Side-chain changes in an antibody Fv designed against UPF0102 protein DEF06_01365

The target is UPF0102 protein DEF06_01365 from Eubacteriales: MTADGRFETGRRGEAAASERYLRDGYEILERNWRWRRTGEIDLVAYHRARGILVICEVKTRRAEPLARPCEAVNFKKRRRLRTLAQIYLLQSGFQNTADVRFDVAEAILEDDGEITLHLIEDAF

The starting antibody Fv, numbered sequentially along each chain, is: VH: EVQLVESGGGLIQPGGSLRLSCAASGFTFEAIGMSWVRQAPGKGLEWVSVINKGGNTYYADSVKGRFTISRDNSKNTLYLQMSSLRAEDTAVYYCARLDLESPFYWGQGTMVTVSS VL: DIQMTQSPFTLSASVGDRVTITCRASQSIDGVLNWYQQKPGKAPKLLIYAADNLESGVPSRFSGSESGTDFTLTISSLQPEDFATYYCQQMVSYTFTFGQGTKVEIK

Backbone model:
């Protein structure tokens, strides 16, 4: 798989996750949000009626004949995402009472070119 | 370039009132939260108050009920209205940006002295 | 409010020494902790943001680390210009409390 193919696959995975949140009644507030050199949040979504702010990590891969279980976000990445979420809340002007949820979206590129999305809400 | 210029400090009697101002330039003021931080002579830094871009205000316990932070986005100015001043409020008061845009930009400070 | 307990209050060291300053949060702050340097008569200067990120223009001898609610500023080889007072600050939930400060003095 080429570097260009991995980039395009990643973009498709993020688009699929965005579309899923939109269908589920969320607004998409940010895509690939960065703050200084601290790191990146793949997707920030907000459910206005429920007051839930979602920080979503998108993991994109090709389908494999013997599929492996989706890998958990490692401890260091979880800590970084929590840091970024707090900074995002600070900059966005949300009240301290906003509920934050951390999701993982696994986007699998199937052999026919379609994306199968598995969304794990409240993954950590 | 970012500039934060504090003014309005001075000598005041206990129980008195004073309003500090912070003139901001070099950034989109309305998009950024702002904060006041103080430092008594020979002492450490103490956070005083913050106002976020949505206008919500938060205060340190030591100043709640006596100080009011506000902003005028049309004038790019942050304010701190201080009342019921006490000797322990004597400090240099700094204006600062909430989101710590780099470099972390503190103004020069304005001195408030509360003394009989 | 979240309390930040900084230690030591005063530290005597020689040029070339490795210096370690510790800051403990009274509860989790998700790594939203800054380190500042302040010299007499000057406004504080940001050194480290979000626990372990070096601010632009700050020498690489400065580093930050975290373990749970414990945060550490390290100066790997103290230089003459590093004699100053150092503060940690947390920035969670719009309650931006500082540690008491650590004055680093020449021995």
């Amino acid at each position: 798989m080429t570097a260009d193919g991995r980039f395009e696959t990643g973009r498709r995975g993020e688009a699929a996750a965005s579309e899923r949140y939109l269908r589920d009644g969320y607004e998409i507030l940010e895509r690939n949000w960065r703050w200084r050199r601290t790191g990146e949040i793949d997707l920030v979504a907000y459910h206005r009626a429920r007051g839930i702010l979602v920080i979503c990590e998108v993991k994109t891969r090709r389908a494999e004949p013997l599929a492996r279980p989706c890998e958990a976000v490692n401890f260091k990445k979880r800590r970084r995402l929590r840091t970024l979420a707090q900074i995002y809340l600070l900059q966005s002007g949300f009240q301290n009472t906003a509920d934050v949820r951390f999701d993982v979206a696994e986007a699998i590129l199937e052999d026919d070119g379609e994306i199968t999305l598995h969304l794990i809400e409240d993954a950590f | 370039e970012v500039q934060l210029v504090e003014s309005g400090g001075g000598l005041i009697q206990p129980g008195g009132s004073l309003r500090l101002s912070c003139a901001a330039s070099g950034f989109t003021f309305e998009a950024i939260g702002m904060s006041w931080v103080r430092q008594a002579p020979g002492k450490g830094l103490e956070w005083v108050s913050v106002i976020n871009k949505g206008g919500n205000t938060y205060y340190a316990d030591s100043v709640k009920g006596r100080f009011t932070i506000s902003r005028d986005n049309s004038k790019n100015t942050l304010y701190l209205q201080m009342s019921s001043l006490r000797a322990e409020d004597t400090a240099v008061y700094y204006c600062a940006r909430l989101d710590l845009e780099s470099p972390f930009y503190w103004g020069q400070g304005t001195m408030v002295t509360v003394s009989s | 409010d979240i309390q930040m307990t900084q230690s030591p209050f005063t530290l005597s060291a020689s040029v070339g020494d490795r210096v370690t300053i510790t800051c403990r949060a009274s509860q989790s702050i998700d790594g939203v902790l800054n380190w500042y340097q302040q010299k007499p008569g000057k406004a504080p200067k940001l050194l480290i943001y979000a626990a372990d990120n070096l601010e632009s223009g700050v020498p690489s001898r400065f580093s930050g680390s975290e373990s749970g609610t414990d945060f550490t500023l390290t100066i790997s080889s103290l230089q003459p210009e590093d004699f100053a007072t150092y503060y940690c600050q947390q920035m969670v939930s719009y309650t931006f409390t500082f540690g008491q400060g650590t004055k680093v003095e020449i021995k």

Every structure and binding outcome described here is a computed prediction, not a measurement.

Would light-chain Val92Tyr tighten or loosen the grip on the target? Loosen it greatly, by prediction. Val92, in CDR-L3, only grazes target Gln86, yet with tyrosine there the antibody has no reliable placement on the target. The ring may be too bulky for the site, but so faint a contact explains little. The starting design remains the running best.

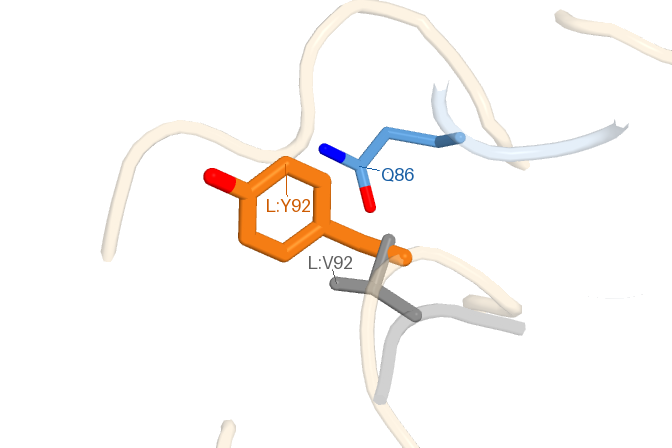
Light-chain Val92Tyr is shown with target Gln86, the old side chain in gray, the new one in orange and the target in blue. Here and below, any dashes link polar atoms that lie close in one sampled model; the text follows the consensus of the predictions, so the two can differ.

How does light-chain Tyr49Phe change affinity for the target? It is predicted to lower it sharply. This framework tyrosine rests against target Trp35 and Arg36. Phenylalanine keeps the ring and gives up only the hydroxyl, but no convincing complex emerges. That suggests the polar tip matters, perhaps as a hydrogen-bonding partner beside the arginine.

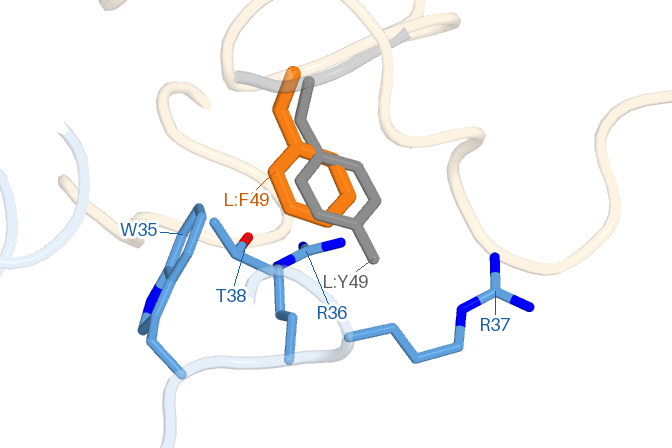
Light-chain Tyr49Phe is laid onto the earlier design's pose, with target Trp35, Arg36, Arg37 and Thr38.

Does heavy-chain Leu98Val hurt binding? Yes, predicted binding suffers badly. Leu98, in CDR-H3, makes a hydrophobic contact with Leu90 on a target helix, and the valine variant cannot be placed with confidence. Valine is also nonpolar, but it is shorter and branches next to the backbone, so it may lack the necessary reach.

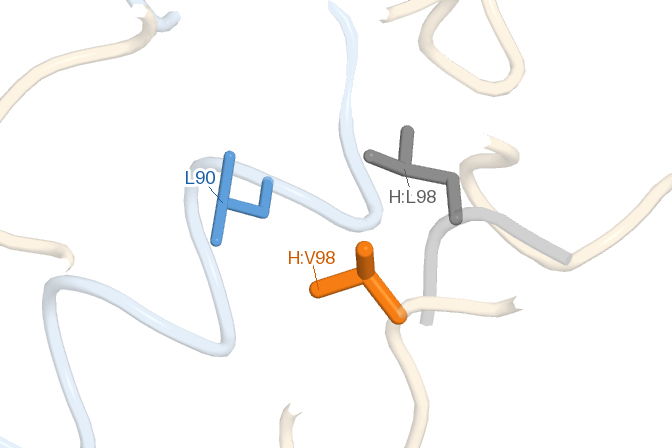
Heavy-chain Leu98Val is shown with target Leu90.

Put plainly, does heavy-chain Lys53Met help or harm binding? It is predicted to do great harm. Lys53, in CDR-H2, lies against target Ser92, whereas methionine only brushes target Gln91. Elsewhere, the backbone hydrogen bond from light-chain Ser93 to target Asn96 disappears. A charged tip may suit this polar stretch of the target better than a greasy one.

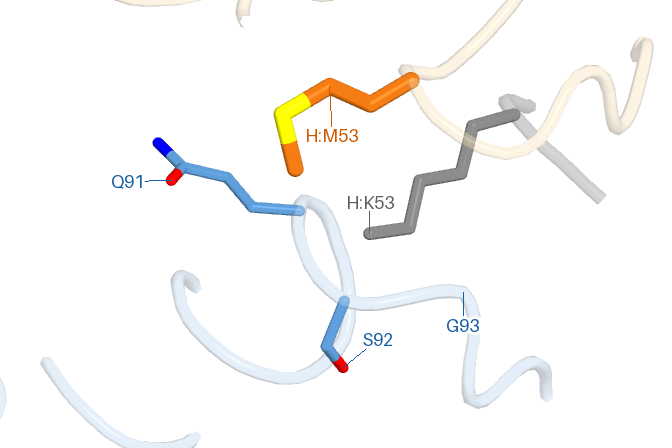
Heavy-chain Lys53Met is shown with target Gln91, Ser92 and Gly93.

Would light-chain Glu55Gln/Val92Ser tighten or loosen the grip? The modelled grip loosens a great deal. Glu55, in CDR-L2, forms a salt bridge with target Arg36, and Val92 skims target Gln86, while the variant has no dependable bound position. Neutral glutamine cannot keep the salt bridge, which is a plausible cause, but this round cannot separate the two changes.

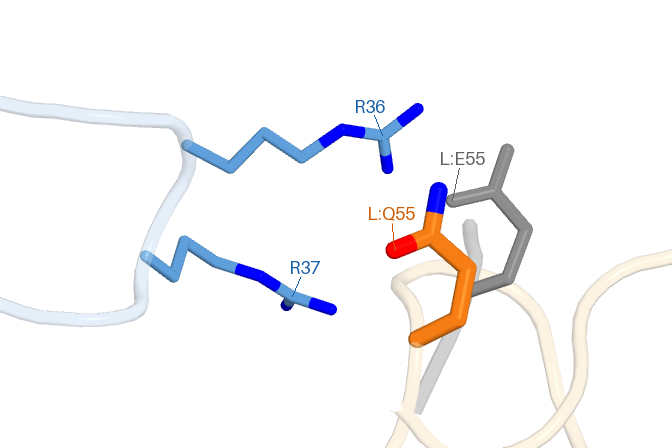
Light-chain Glu55Gln is laid onto the earlier design's pose, with target Arg36 and Arg37.

How does heavy-chain Lys53Gly with light-chain Tyr94Arg change affinity? Predicted affinity falls steeply. Tyr94, in CDR-L3, hydrogen-bonds to the backbone of target Leu89 and Leu90 and leans on Leu90 as well. Arginine would bring a charge to that nonpolar spot, while glycine removes the side chain that meets target Ser92. The variant's placement is uncertain, and either change could be responsible.

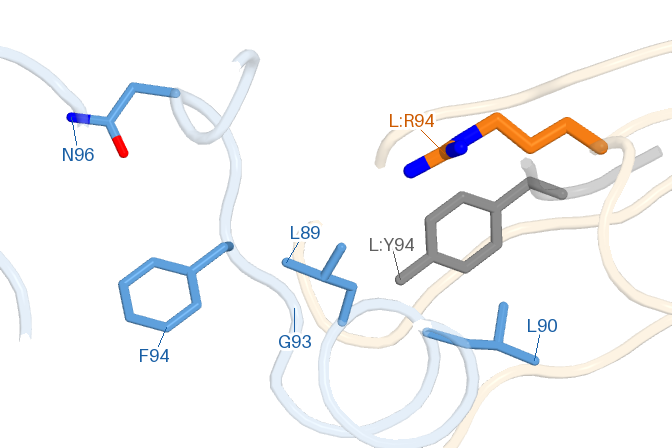
Light-chain Tyr94Arg is shown with target Leu89, Leu90, Gly93, Phe94 and Asn96.

Does light-chain Ser93Pro/Phe96Asn hurt binding? Yes, severely, in the prediction. Both positions are in CDR-L3, where Ser93 makes a backbone hydrogen bond to target Asn96 and Phe96 presses against target Leu90. After the changes, no trustworthy complex forms. Proline constrains the backbone and asparagine replaces a hydrophobic ring with a small polar group, so both are possible culprits.

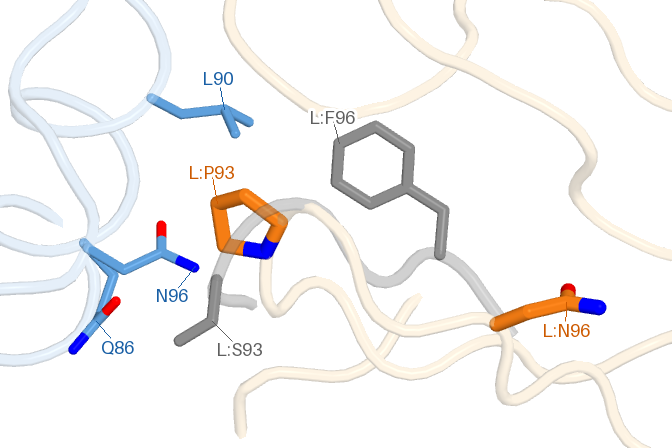
Light-chain Ser93Pro/Phe96Asn is laid onto the earlier design's pose, with target Gln86, Leu90 and Asn96.

Does heavy-chain Lys53Asn with light-chain Glu55Asp help or harm? It harms predicted binding greatly. The original residues meet target Ser92 and Arg36 respectively, and their shorter replacements leave the antibody without a clear position. Aspartate keeps the negative charge but may fall short of the arginine, although the loss of the lysine could explain the result by itself.

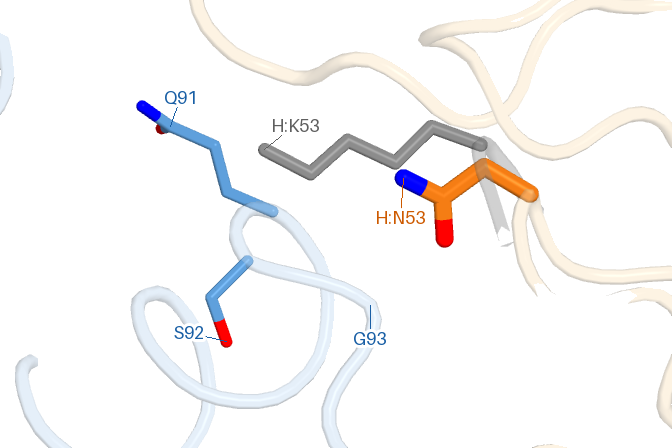
Heavy-chain Lys53Asn is shown with target Gln91, Ser92 and Gly93.

Would heavy-chain Leu100Phe tighten or loosen the grip? Likely neither, as the prediction is about the same. Leu100, in CDR-H3, makes a backbone hydrogen bond to target Arg36, whereas phenylalanine settles against target Trp35 and Ile87. This looks like an even trade of a polar contact for nonpolar ones. The change is not kept, and the starting design is still the running best.

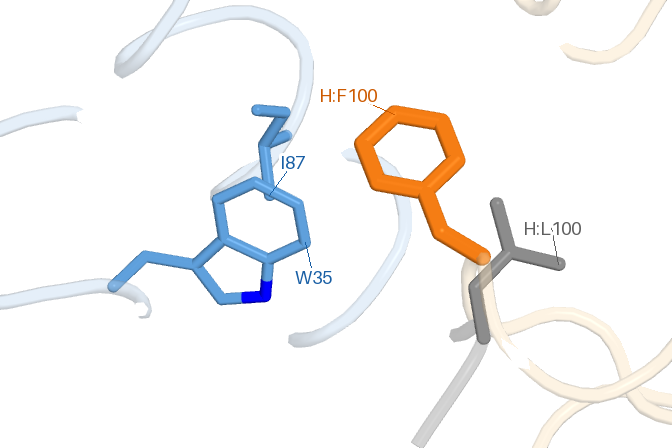
Heavy-chain Leu100Phe is shown with target Trp35 and Ile87.

How does heavy-chain Lys53Leu change affinity? It is expected to lower it by a wide margin. Lysine contacts target Ser92, but with leucine no reliable arrangement is found. Leucine and methionine are both nonpolar and both fare poorly, which strengthens the inference that a hydrophobic side chain is ill suited here.

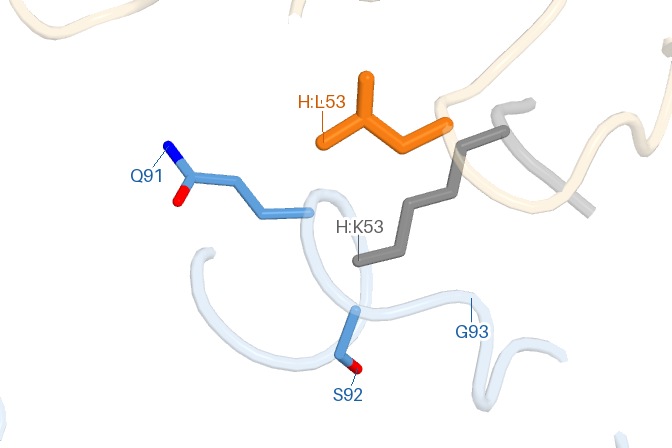
Heavy-chain Lys53Leu is shown with target Gln91, Ser92 and Gly93.

Does heavy-chain Gly33Leu/Leu100Asn hurt binding? No, it is predicted to help. Gly33, in CDR-H1, has no steady contact with the target, while leucine just reaches target Leu90. Asn100 retains the backbone hydrogen bond to target Arg36, lies against target Trp35 and adds a hydrogen bond to target Gln91, a natural partner for an amide. These gains seem to outweigh the lost bond between light-chain Ser93 and target Asn96, though neither change can be credited alone. Both are carried forward in the new running best.

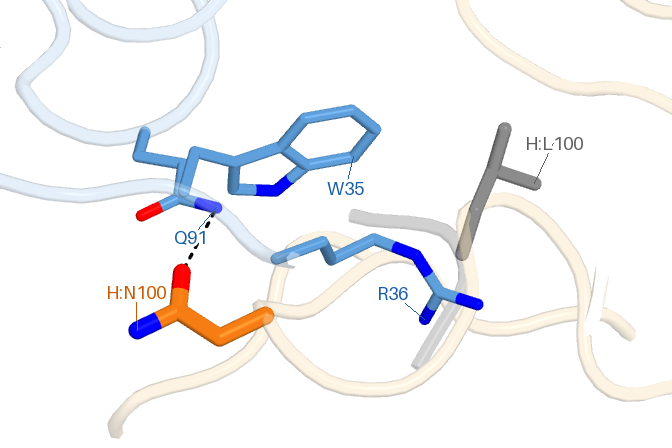
Heavy-chain Leu100Asn is shown with target Trp35, Arg36 and Gln91, the old binder laid onto the new pose.

In plain terms, does light-chain Met91Ile help or harm? It harms computed binding severely. In the running best, this CDR-L3 methionine makes only light contact with target Leu90, yet the isoleucine variant has no dependable placement. A flexible, unbranched chain may fit where a branched one cannot.

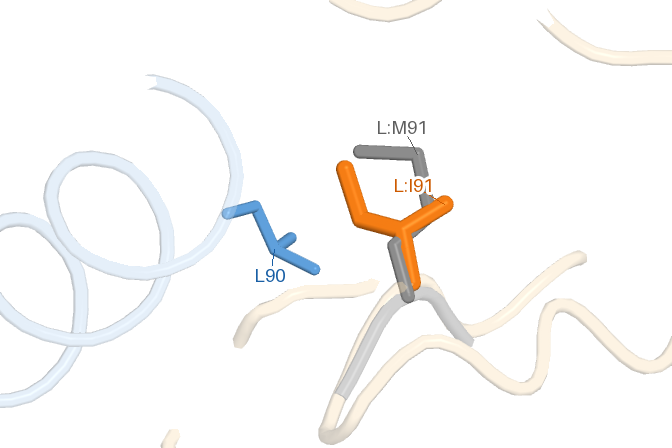
Light-chain Met91Ile is shown with target Leu90.

Would heavy-chain Lys53Met tighten or loosen the grip of this running best? Loosen it greatly, the prediction says. Lys53 now only grazes target Gln91, but methionine leaves the complex poorly defined. That slight contact does not account for so large an effect.

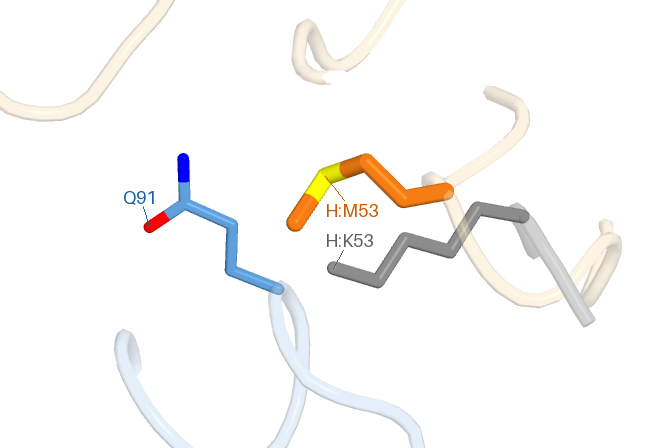
Heavy-chain Lys53Met is shown with target Gln91.

How does heavy-chain Leu98Met change affinity? It is predicted to raise it. Leu98 only skims target Leu90 in the running best, whereas methionine sits against both target Leu90 and Trp35. Heavy-chain Asn52 also gains a hydrogen bond to the backbone of target Phe94, and heavy-chain Asp99 a backbone hydrogen bond to target Gln91. With the shorter valine faring worse and the longer methionine better, reach appears to matter here. Met98 joins Leu33 and Asn100 in the running best.

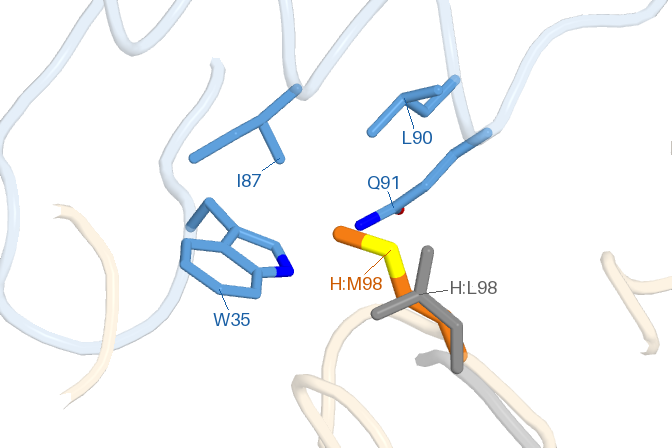
Heavy-chain Leu98Met is shown with target Trp35, Ile87, Leu90 and Gln91.

Does heavy-chain Ser102Asn with light-chain Met91Ile hurt binding? Yes, predicted binding drops a long way. Position 102, in CDR-H3, brushes target Arg36 either way, and isoleucine grazes target Trp35 in addition to Leu90. Elsewhere, heavy-chain Asn100 gains a backbone-to-backbone hydrogen bond with target Arg36, light-chain Val32 meets target Ile87, and light-chain Val92 makes a backbone hydrogen bond to target Gln95. However, heavy-chain Asn52, heavy-chain Asn56 and light-chain Tyr94 lose their hydrogen bonds to the target backbone at Phe94, Gly93 and Leu89 respectively. The losses apparently count for more, and neither change is kept.

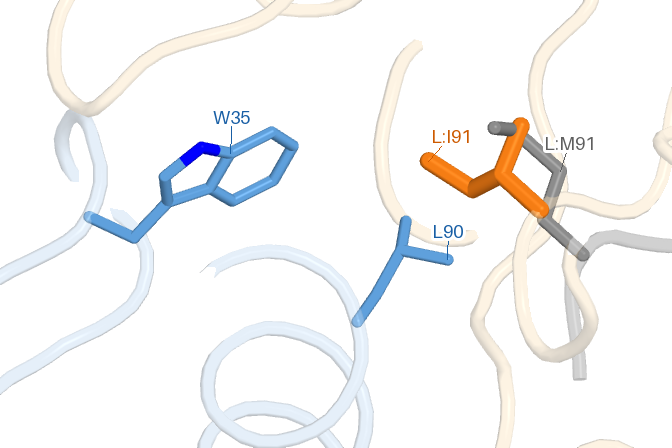
Light-chain Met91Ile is shown with target Trp35 and Leu90.

Does light-chain Met91Ile alone help or harm this running best? It greatly harms predicted binding. Both side chains make only faint contact with target Leu90, but the heavy chain feels the change: Asn52 and Asn56 lose their hydrogen bonds to target Phe94 and Gly93, and Met98 comes away from target Trp35. Isoleucine is thus enough to cause a large loss, perhaps because Met91 helps position the neighbouring binding loops.

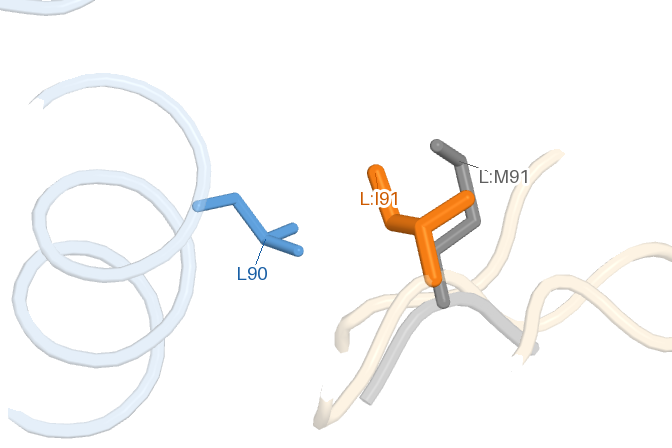
Light-chain Met91Ile is shown beside target Leu90.

Would heavy-chain Lys53Met tighten or loosen the grip with Met98 in place? The predicted grip loosens, though less drastically than before. Lysine lightly touches target Gln91, Ser92 and Gly93, while methionine rests more fully on Gln91, and light-chain Glu66 gains close contact with target Arg79. Yet heavy-chain Asn52 and Asn56 lose their hydrogen bonds to the backbone of target Phe94 and Gly93. Lysine may help keep CDR-H2 aligned with that loop, and it stays.

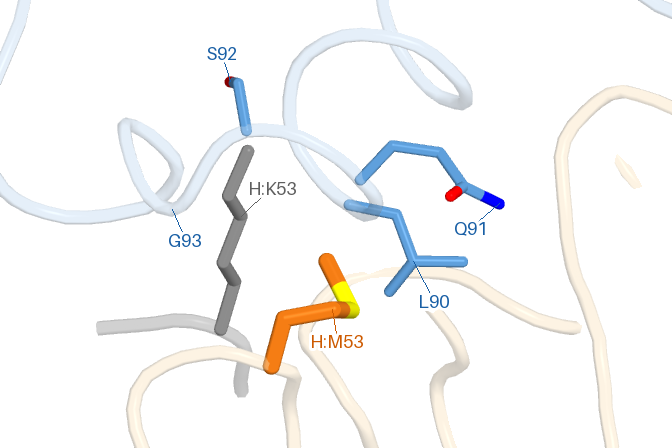
Heavy-chain Lys53Met is shown with target Leu90, Gln91, Ser92 and Gly93.

The best design overall carries heavy-chain Gly33Leu/Leu98Met/Leu100Asn and an unchanged light chain. It is predicted to bind better than the starting design, with moderate confidence in its modelled interface.

Its sequence is: VH: EVQLVESGGGLIQPGGSLRLSCAASGFTFEAILMSWVRQAPGKGLEWVSVINKGGNTYYADSVKGRFTISRDNSKNTLYLQMSSLRAEDTAVYYCARMDNESPFYWGQGTMVTVSS VL: DIQMTQSPFTLSASVGDRVTITCRASQSIDGVLNWYQQKPGKAPKLLIYAADNLESGVPSRFSGSESGTDFTLTISSLQPEDFATYYCQQMVSYTFTFGQGTKVEIK

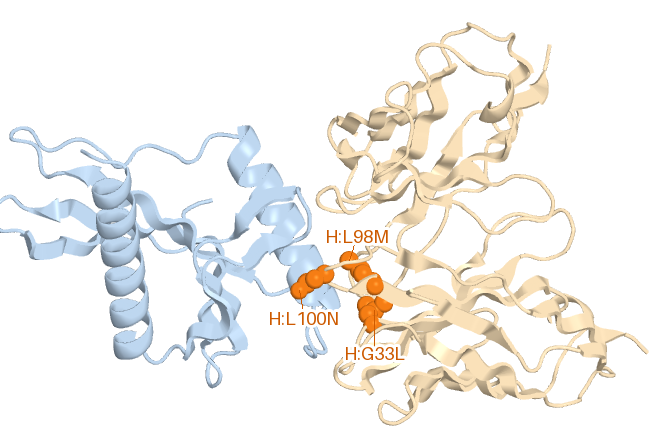
The whole final complex is shown with the target in pale blue, the binder in pale orange and the side chains that differ from the start as orange spheres.

So what does this target want from a binder? The predictions favor hydrophobic and aromatic side chains around target Leu90, supplied by heavy-chain Leu33 and Met98 and light-chain Tyr94 and Phe96. The clearest single gain is a long, flexible side chain at heavy-chain 98 that also reaches target Trp35. Heavy-chain Leu33 and Asn100 are supported only as a pair, and Asn100 is not among the main contacts of the final complex.

Around that core, the predictions favor polar partners. Light-chain Glu55 and Glu66 form salt bridges with target Arg36 and Arg79, and light-chain Asp30 and Val32 meet the target helix around Gln86. Light-chain Tyr49 lies against target Trp35, Arg36 and Thr38 and hydrogen-bonds to Arg36, while heavy-chain Asp99, Glu101 and Pro103 add contacts to the same patch. Heavy-chain Asn52 and Asn56 and light-chain Tyr94 hydrogen-bond to the target backbone where the helix gives way to a loop.

The predictions disfavor shortening heavy-chain 98 to valine, removing the hydroxyl of light-chain Tyr49, and placing tyrosine at light-chain 92. Replacements of light-chain Glu55, Ser93, Tyr94 and Phe96 also fare poorly, though they are tried only alongside other changes. Finally, the predictions favor keeping lysine over a nonpolar residue at heavy-chain 53, and methionine over isoleucine at light-chain 91, even though both make only slight contact with the target in the best design.